# A helical minibinder for an ESX-1 secretion-associated protein

The binder covers a largely helical, hydrophobic face of an ESX-1 secretion-associated protein from Actinoplanes, along with a loop that adjoins it. All complexes described here are models, and every binding outcome is a prediction drawn from them rather than a measurement.

Target sequence: MSQPTPDEVRVATDALRTESGTWNNQSDTTKALSAKTATLEFGRLEAGLFQMMVGPYNDVIHAVTARANEGVTAMKEIADTLHQAADTYEQEDRAGAHRIKNVY

Starting binder, 76 residues: DEEMLRALIRMAKENPEESFRAYTRARDLLEELEETLKELLSIIGGILSEEGRREIESAIKAARRLREIFEKALKA

Predicted starting complex, target first:
Amino acid sequence: MSQPTPDEVRVATDALRTESGTWNNQSDTTKALSAKTATLEFGRLEAGLFQMMVGPYNDVIHAVTARANEGVTAMKEIADTLHQAADTYEQEDRAGAHRIKNVY
Amino acid sequence: DEEMLRALIRMAKENPEESFRAYTRARDLLEELEETLKELLSIIGGILSEEGRREIESAIKAARRLREIFEKALKA
């Protein structure tokens, strides 16, 4: 397999950074949805009206927010991994450019 | 379920204006919860364990079931 050109490395690096950004955006959206879900707990006034269901309902809200927060963390880790991969490719491209420049 | 619906209908007969506002708000909150949970599942469903995915799916079903109870109470 021949060595990639500088344009091929740049395109691959741009794709990794774009995908990392997408995962970060999806993580931020998930965090907002988790926060939104937490606000949907029945409060003290609703408890006065719907007493029998407040406990079970709030348990569901807590379980969902916990799963969402796990998702936020996992998506951030994916985003960080892709960002780090892009940085590594840029570092190798700069090293390759230096070697080519020095030969000439 | 049926017991909860009967209690809601009884409250609506005793306090029509307050119950209408409370039940409308509860229905709207549960509709928003159902939609929020569906969006959440679409984003993180592939990352969650099967157990975690089932928890969110169960929460969606519970929100839908409760919303339907308030809708029935509003129609009565």

Each mutant is compared with the template, the best design so far. Changes always refer to the binder.

## The second and third helices

The starting design has no reliable placement on the target, so its residues have no assignable contacts. The first mutant, E55D/L66A, shortens two side chains in helix 3. Predicted binding is unchanged, and the placement stays uncertain.

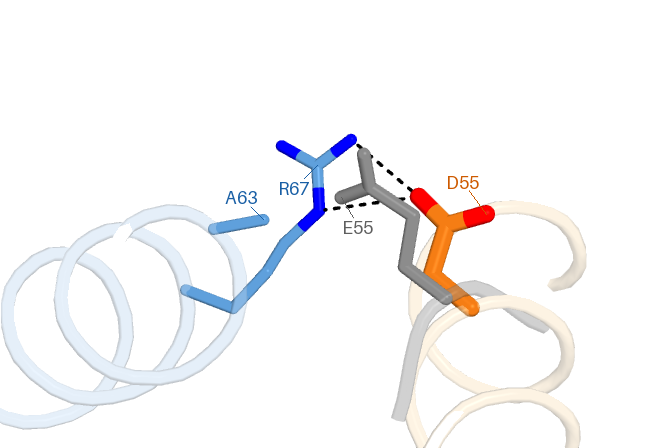
E55D near target Ala63 and Arg67, with the old side chain gray, the new one orange and target residues blue. Dashes in these pictures mark polar contacts in a single prediction; some don't hold up in repeat predictions, and the text doesn't count them.

L33F/I43A enlarges one hydrophobic residue of helix 2 and trims another. The pair is predicted to be neutral, again without a defined binding mode.

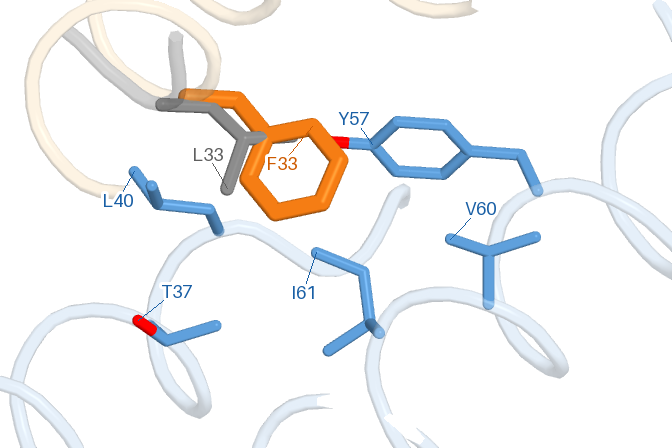
L33F with target Thr37, Leu40, Tyr57, Val60 and Ile61.

N15H/L66Y alters a loop asparagine and a helix 3 leucine. This mutant scores above the start and becomes the template. The binder now settles into a defined position, with its Tyr66 against target Met53, while His15 makes no lasting contact. An aromatic ring suits methionine's flexible, sulfur-containing side chain, so Tyr66 is the likelier contributor, though neither change is tested alone.

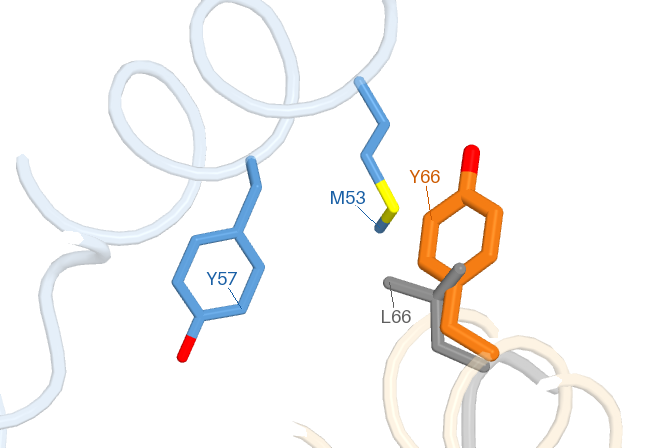
L66Y with target Met53 and Tyr57.

## Around the target loop and its flanking helices

R25I/L33F replaces binder Arg25, which forms a salt bridge with target Glu46, and binder Leu33, which rests on target Leu40, Tyr57 and Ile61. Predicted binding is reduced, and the placement becomes uncertain. Isoleucine cannot keep the salt bridge, but the two effects are not separated here.

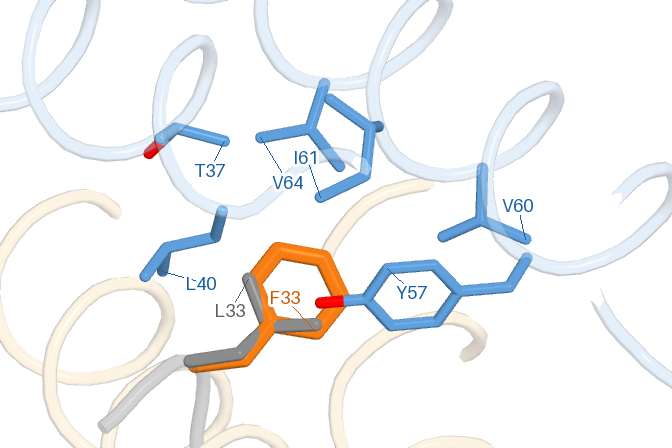
L33F with target Thr37, Leu40, Tyr57, Val60, Ile61 and Val64.

In T36N/F70R, the original threonine touches target Leu33, and the phenylalanine lies against target Phe50 and Met53. By the model, the mutant is far less likely to bind, and it has no dependable position. Both changes bring more polar groups to hydrophobic partners, so either could be responsible.

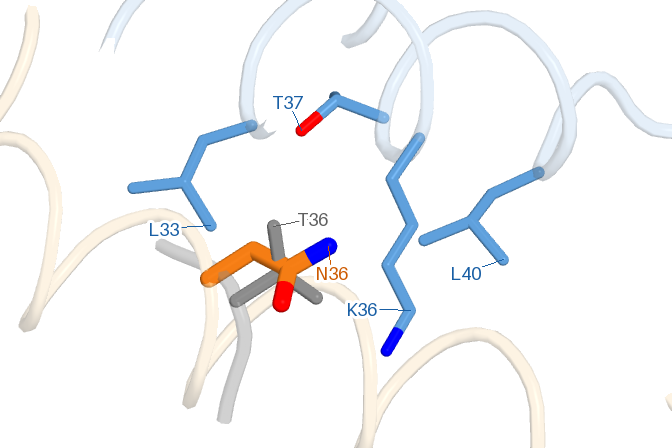
T36N with target Leu33, Lys36, Thr37 and Leu40.

R25M/L29R removes the arginine paired with target Glu46 and introduces one in place of a leucine that contacts target Leu40 and Phe42. The mutant scores level with the template, which is retained. Binder Arg29 keeps the leucine's contacts, hydrogen bonds to the backbone of target Glu41 and takes over the salt bridge. Binder Met25 still touches Glu46, while Met11 leaves target Leu49. The relocated charge may compensate for the lost one.

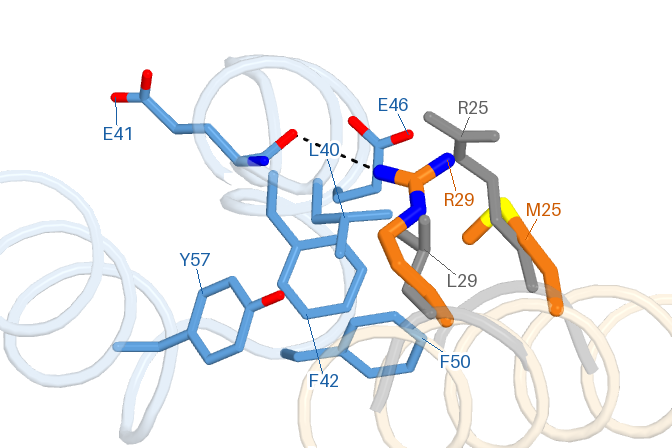
R25M/L29R with target Leu40, Glu41, Phe42, Glu46, Phe50 and Tyr57.

L30A/F70E acts on a leucine touching target Tyr57 and the phenylalanine over target Phe50 and Met53. The combination is predicted to be deleterious, leaving no clear binding mode. Lost hydrophobic surface and a carboxylate facing nonpolar residues are both plausible causes.

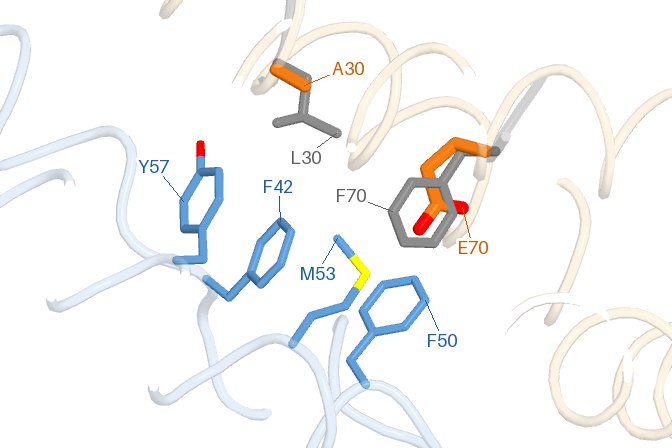
L30A/F70E with target Phe42, Phe50, Met53 and Tyr57.

I47Y changes the end of helix 2, where isoleucine fits against target Trp23, Gly71 and Met75. It scores below the template, and the model no longer places the binder reliably. The hollow over the glycine may be too small for a long, rigid ring.

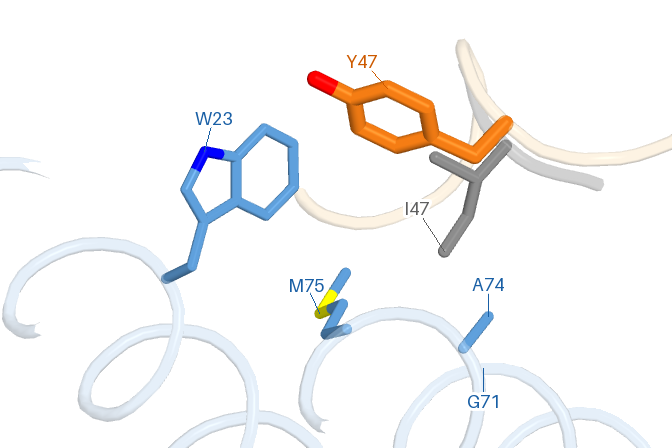
I47Y with target Trp23, Gly71, Ala74 and Met75.

A26L/T36S enlarges an alanine nestled against target Phe42 and Phe50 and removes a methyl group from the threonine on target Leu33. Predicted binding falls sharply, and the defined placement is lost. Leucine may crowd the rings, serine may cover the target leucine poorly, or both.

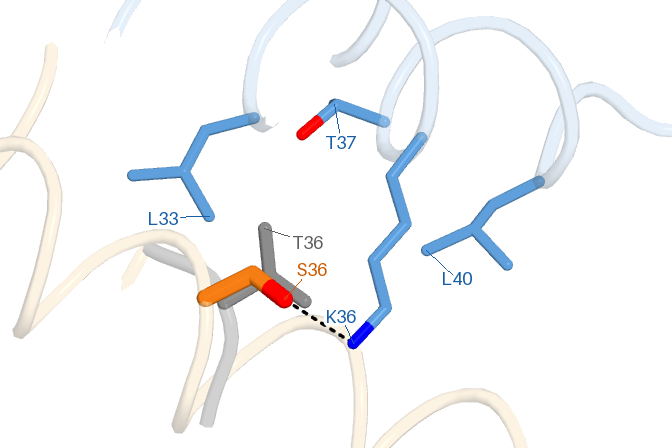
T36S with target Leu33, Lys36, Thr37 and Leu40.

L29I/E39F replaces the leucine on target Leu40 and Phe42 and a glutamate touching target Leu33. The model finds it about as likely to bind as the template, which stays. Binder Ile29 keeps the same partners, Phe39 adds target Thr29, and Glu18 reaches target Leu49. However, binder Ala22 and Ala26 leave target Phe50, and Glu32 leaves target Leu40, so gains and losses may cancel.

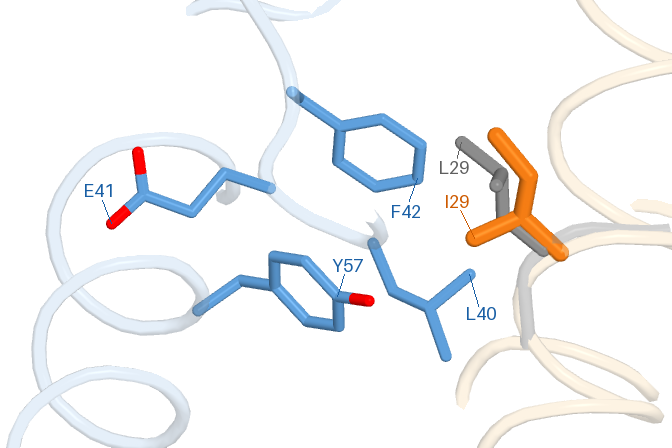
L29I with target Leu40, Glu41, Phe42 and Tyr57.

## The first helix and the middle of the second

A7E/L29K changes a helix 1 alanine with no persistent contact, along with the leucine on target Leu40 and Phe42. Predicted binding is greatly improved, and this mutant becomes the template. Binder Lys29 keeps the leucine's packing and adds a hydrogen bond to the target Glu41 backbone and a salt bridge with Glu46. Binder Glu7, Glu3 and Met4 now meet target Met52, and Glu18 touches target Leu49, although Ala22 leaves target Phe50.

Lysine's nonpolar stem and charged tip suit this mixed site. Yet arginine makes the same contacts in R25M/L29R without a gain, so keeping Arg25 or engaging helix 1 may also matter, and neither change can take sole credit.

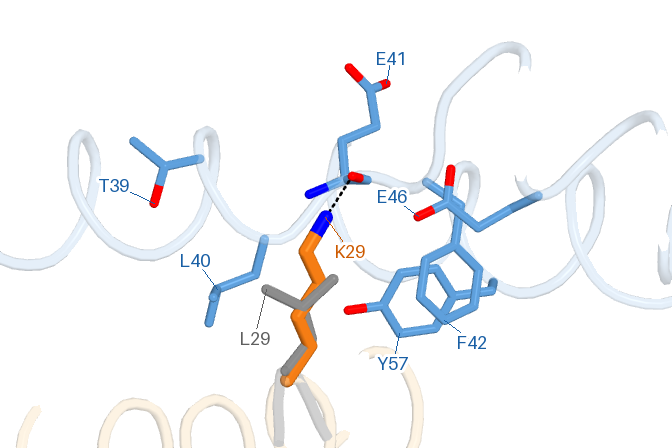
L29K with target Thr39, Leu40, Glu41, Phe42, Glu46 and Tyr57.

T36I replaces the threonine on target Leu33. The change is predicted to be beneficial and is carried into the template. Isoleucine packs against target Leu33 and Lys36, while binder Glu32 gives up its contact and salt bridge with that lysine. Better nonpolar coverage probably outweighs the exposed ion pair, consistent with the lower scores of the mutants carrying asparagine or serine here.

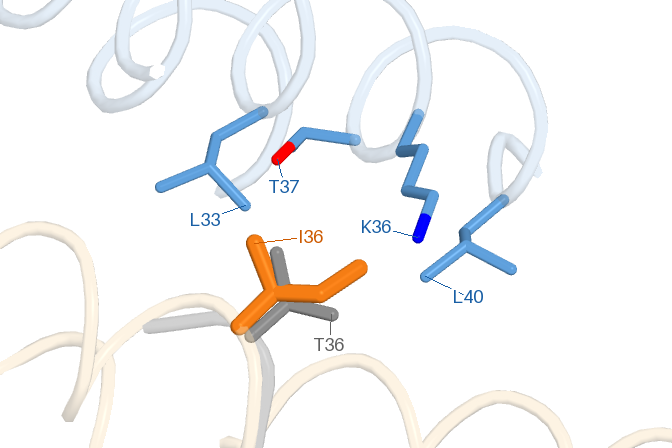
T36I with target Leu33, Lys36, Thr37 and Leu40.

## The aromatic patch and neighboring helices

A26S adds a hydroxyl to the alanine touching target Phe42. Predicted binding is essentially unchanged, and the template keeps alanine. Serine holds the same contact, while binder Glu7 reaches target Phe50 and binder Phe70 reaches Phe42. It is apparently small enough to fit.

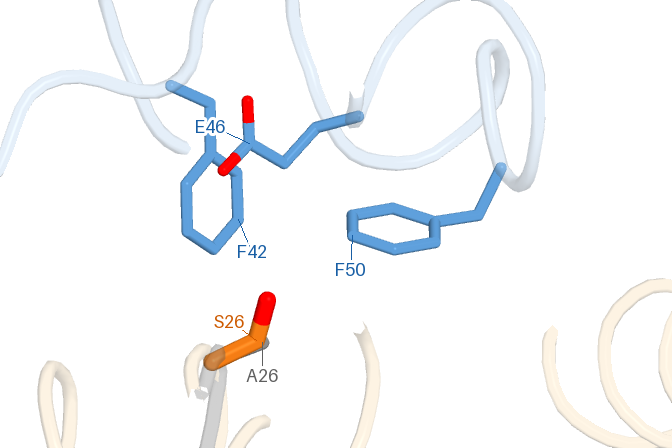
A26S with target Phe42, Glu46 and Phe50.

A26S/A62V repeats that change beside target Phe42 and enlarges a helix 3 alanine that only grazes target Val60. This too is predicted to be neutral and is not kept. The valine now packs against Val60, the contacts gained with A26S recur, and binder Glu7 hydrogen bonds to the target Gln51 backbone. Binder Lys29 loses its bond to target Glu41, perhaps offsetting the additions.

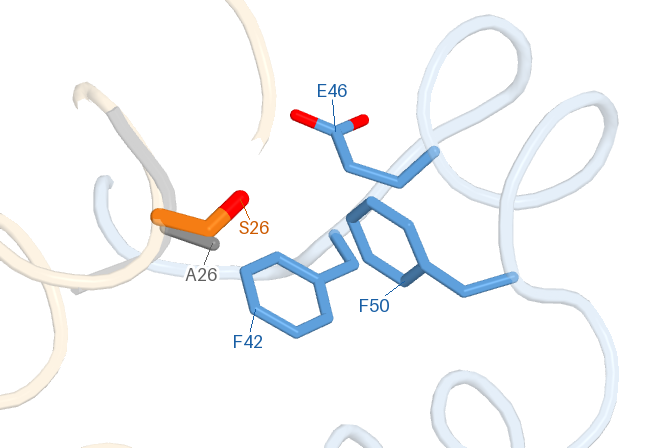
A26S with target Phe42, Glu46 and Phe50.

E18I/A26I replaces the glutamate on target Leu49 and the alanine on target Phe42. The mutant scores far below the template. Binder Ile18 holds no steady contact, whereas Ile26 touches target Phe42, Glu46 and Phe50. Binder Met11 gains target Phe50, but Tyr66 loses target Tyr57. Bulk at position 26 may wedge the surfaces apart, as suspected for leucine, though both come with a second change.

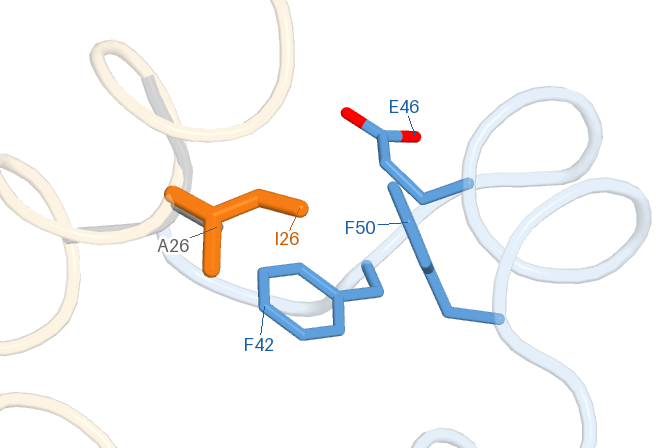
A26I with target Phe42, Glu46 and Phe50.

L33F, now alone, replaces the leucine on target Leu40, Tyr57 and Ile61. Predicted binding stays about the same, and leucine is retained. The ring keeps those partners and adds target Thr37, Val60 and Val64, so the site seems roomy, but wider contact brings no evident gain. This hints that R25I drives the loss in R25I/L33F, although the templates differ.

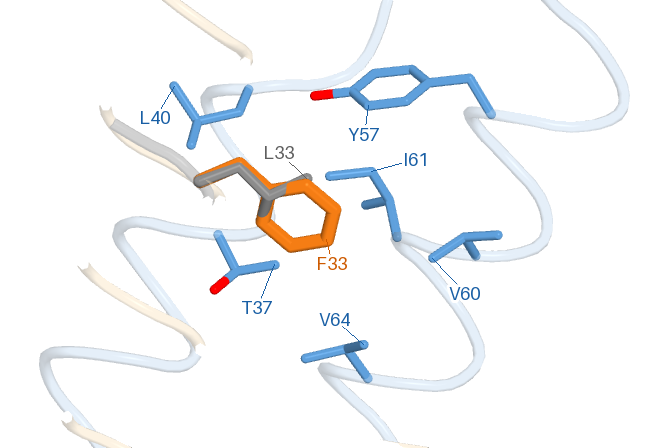
L33F with target Thr37, Leu40, Tyr57, Val60, Ile61 and Val64.

Y23F removes the hydroxyl from a tyrosine lying against target Phe50. By the model, this mutant is less likely to bind. Phenylalanine keeps the same partner, so the contacts do not explain the drop.

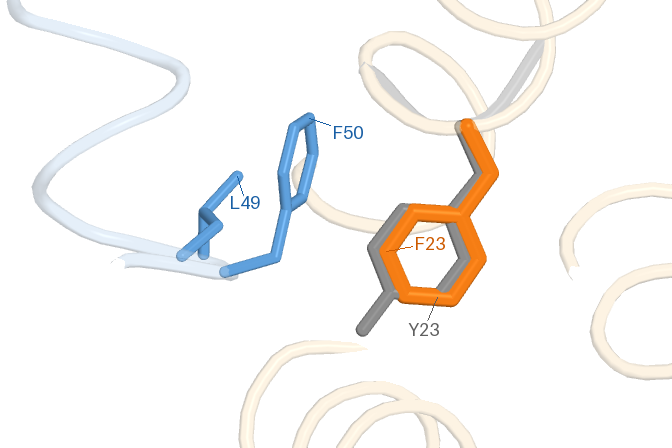
Y23F with target Leu49 and Phe50.

I44M/I47P changes one isoleucine touching target Thr30 and another on target Trp23, Gly71 and Met75. The pair is predicted to be deleterious. Binder Met44 extends to target Ala68 and Met75, and binder Leu40 gains Thr30, but Pro47 loses Gly71. Proline also lacks the backbone hydrogen that a helix uses, so it may distort the end of helix 2, though its effect is not isolated.

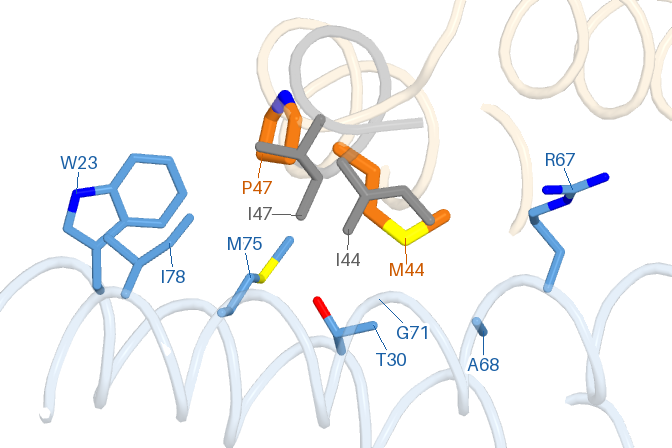
I44M/I47P with target Trp23, Thr30, Arg67, Ala68, Gly71, Met75 and Ile78.

## The complete interface

The best design carries A7E/N15H/L29K/T36I/L66Y. It scores far above the start, and its modeled interface is confident.

Final sequence: DEEMLRELIRMAKEHPEESFRAYTRARDKLEELEEILKELLSIIGGILSEEGRREIESAIKAARRYREIFEKALKA

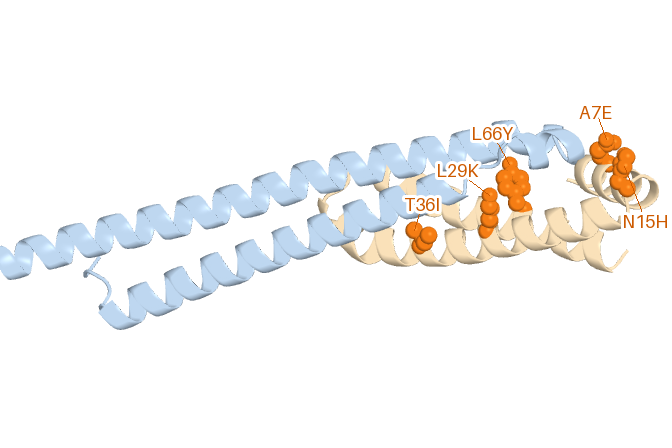
The final complex, with the target pale blue, the binder pale orange and side chains that differ from the start as orange spheres.

The predictions favor hydrophobic coverage along the target's helices. Binder position 36 does best with isoleucine against target Leu33 and Lys36, and position 47 with isoleucine beside target Trp23, Gly71 and Met75. Position 33 accepts leucine or phenylalanine, next to Leu30 on target Tyr57. Binder Tyr23, Tyr66 and Phe70 supply rings to the patch formed by target Phe50, Met53 and Tyr57, while helix 1, including Glu7, covers target Met52.

At the target loop, the favored arrangement has binder Arg25 and Lys29 both paired with target Glu46, and a small residue, alanine or serine, at position 26 beside target Phe42.

The predictions argue against tyrosine at binder position 47 and phenylalanine at 23. On the weaker evidence of paired changes, they also disfavor bulk at 26, alanine at 30, asparagine or serine at 36, proline at 47 and charge at 70. Additional contacts alone do not reliably improve predicted binding.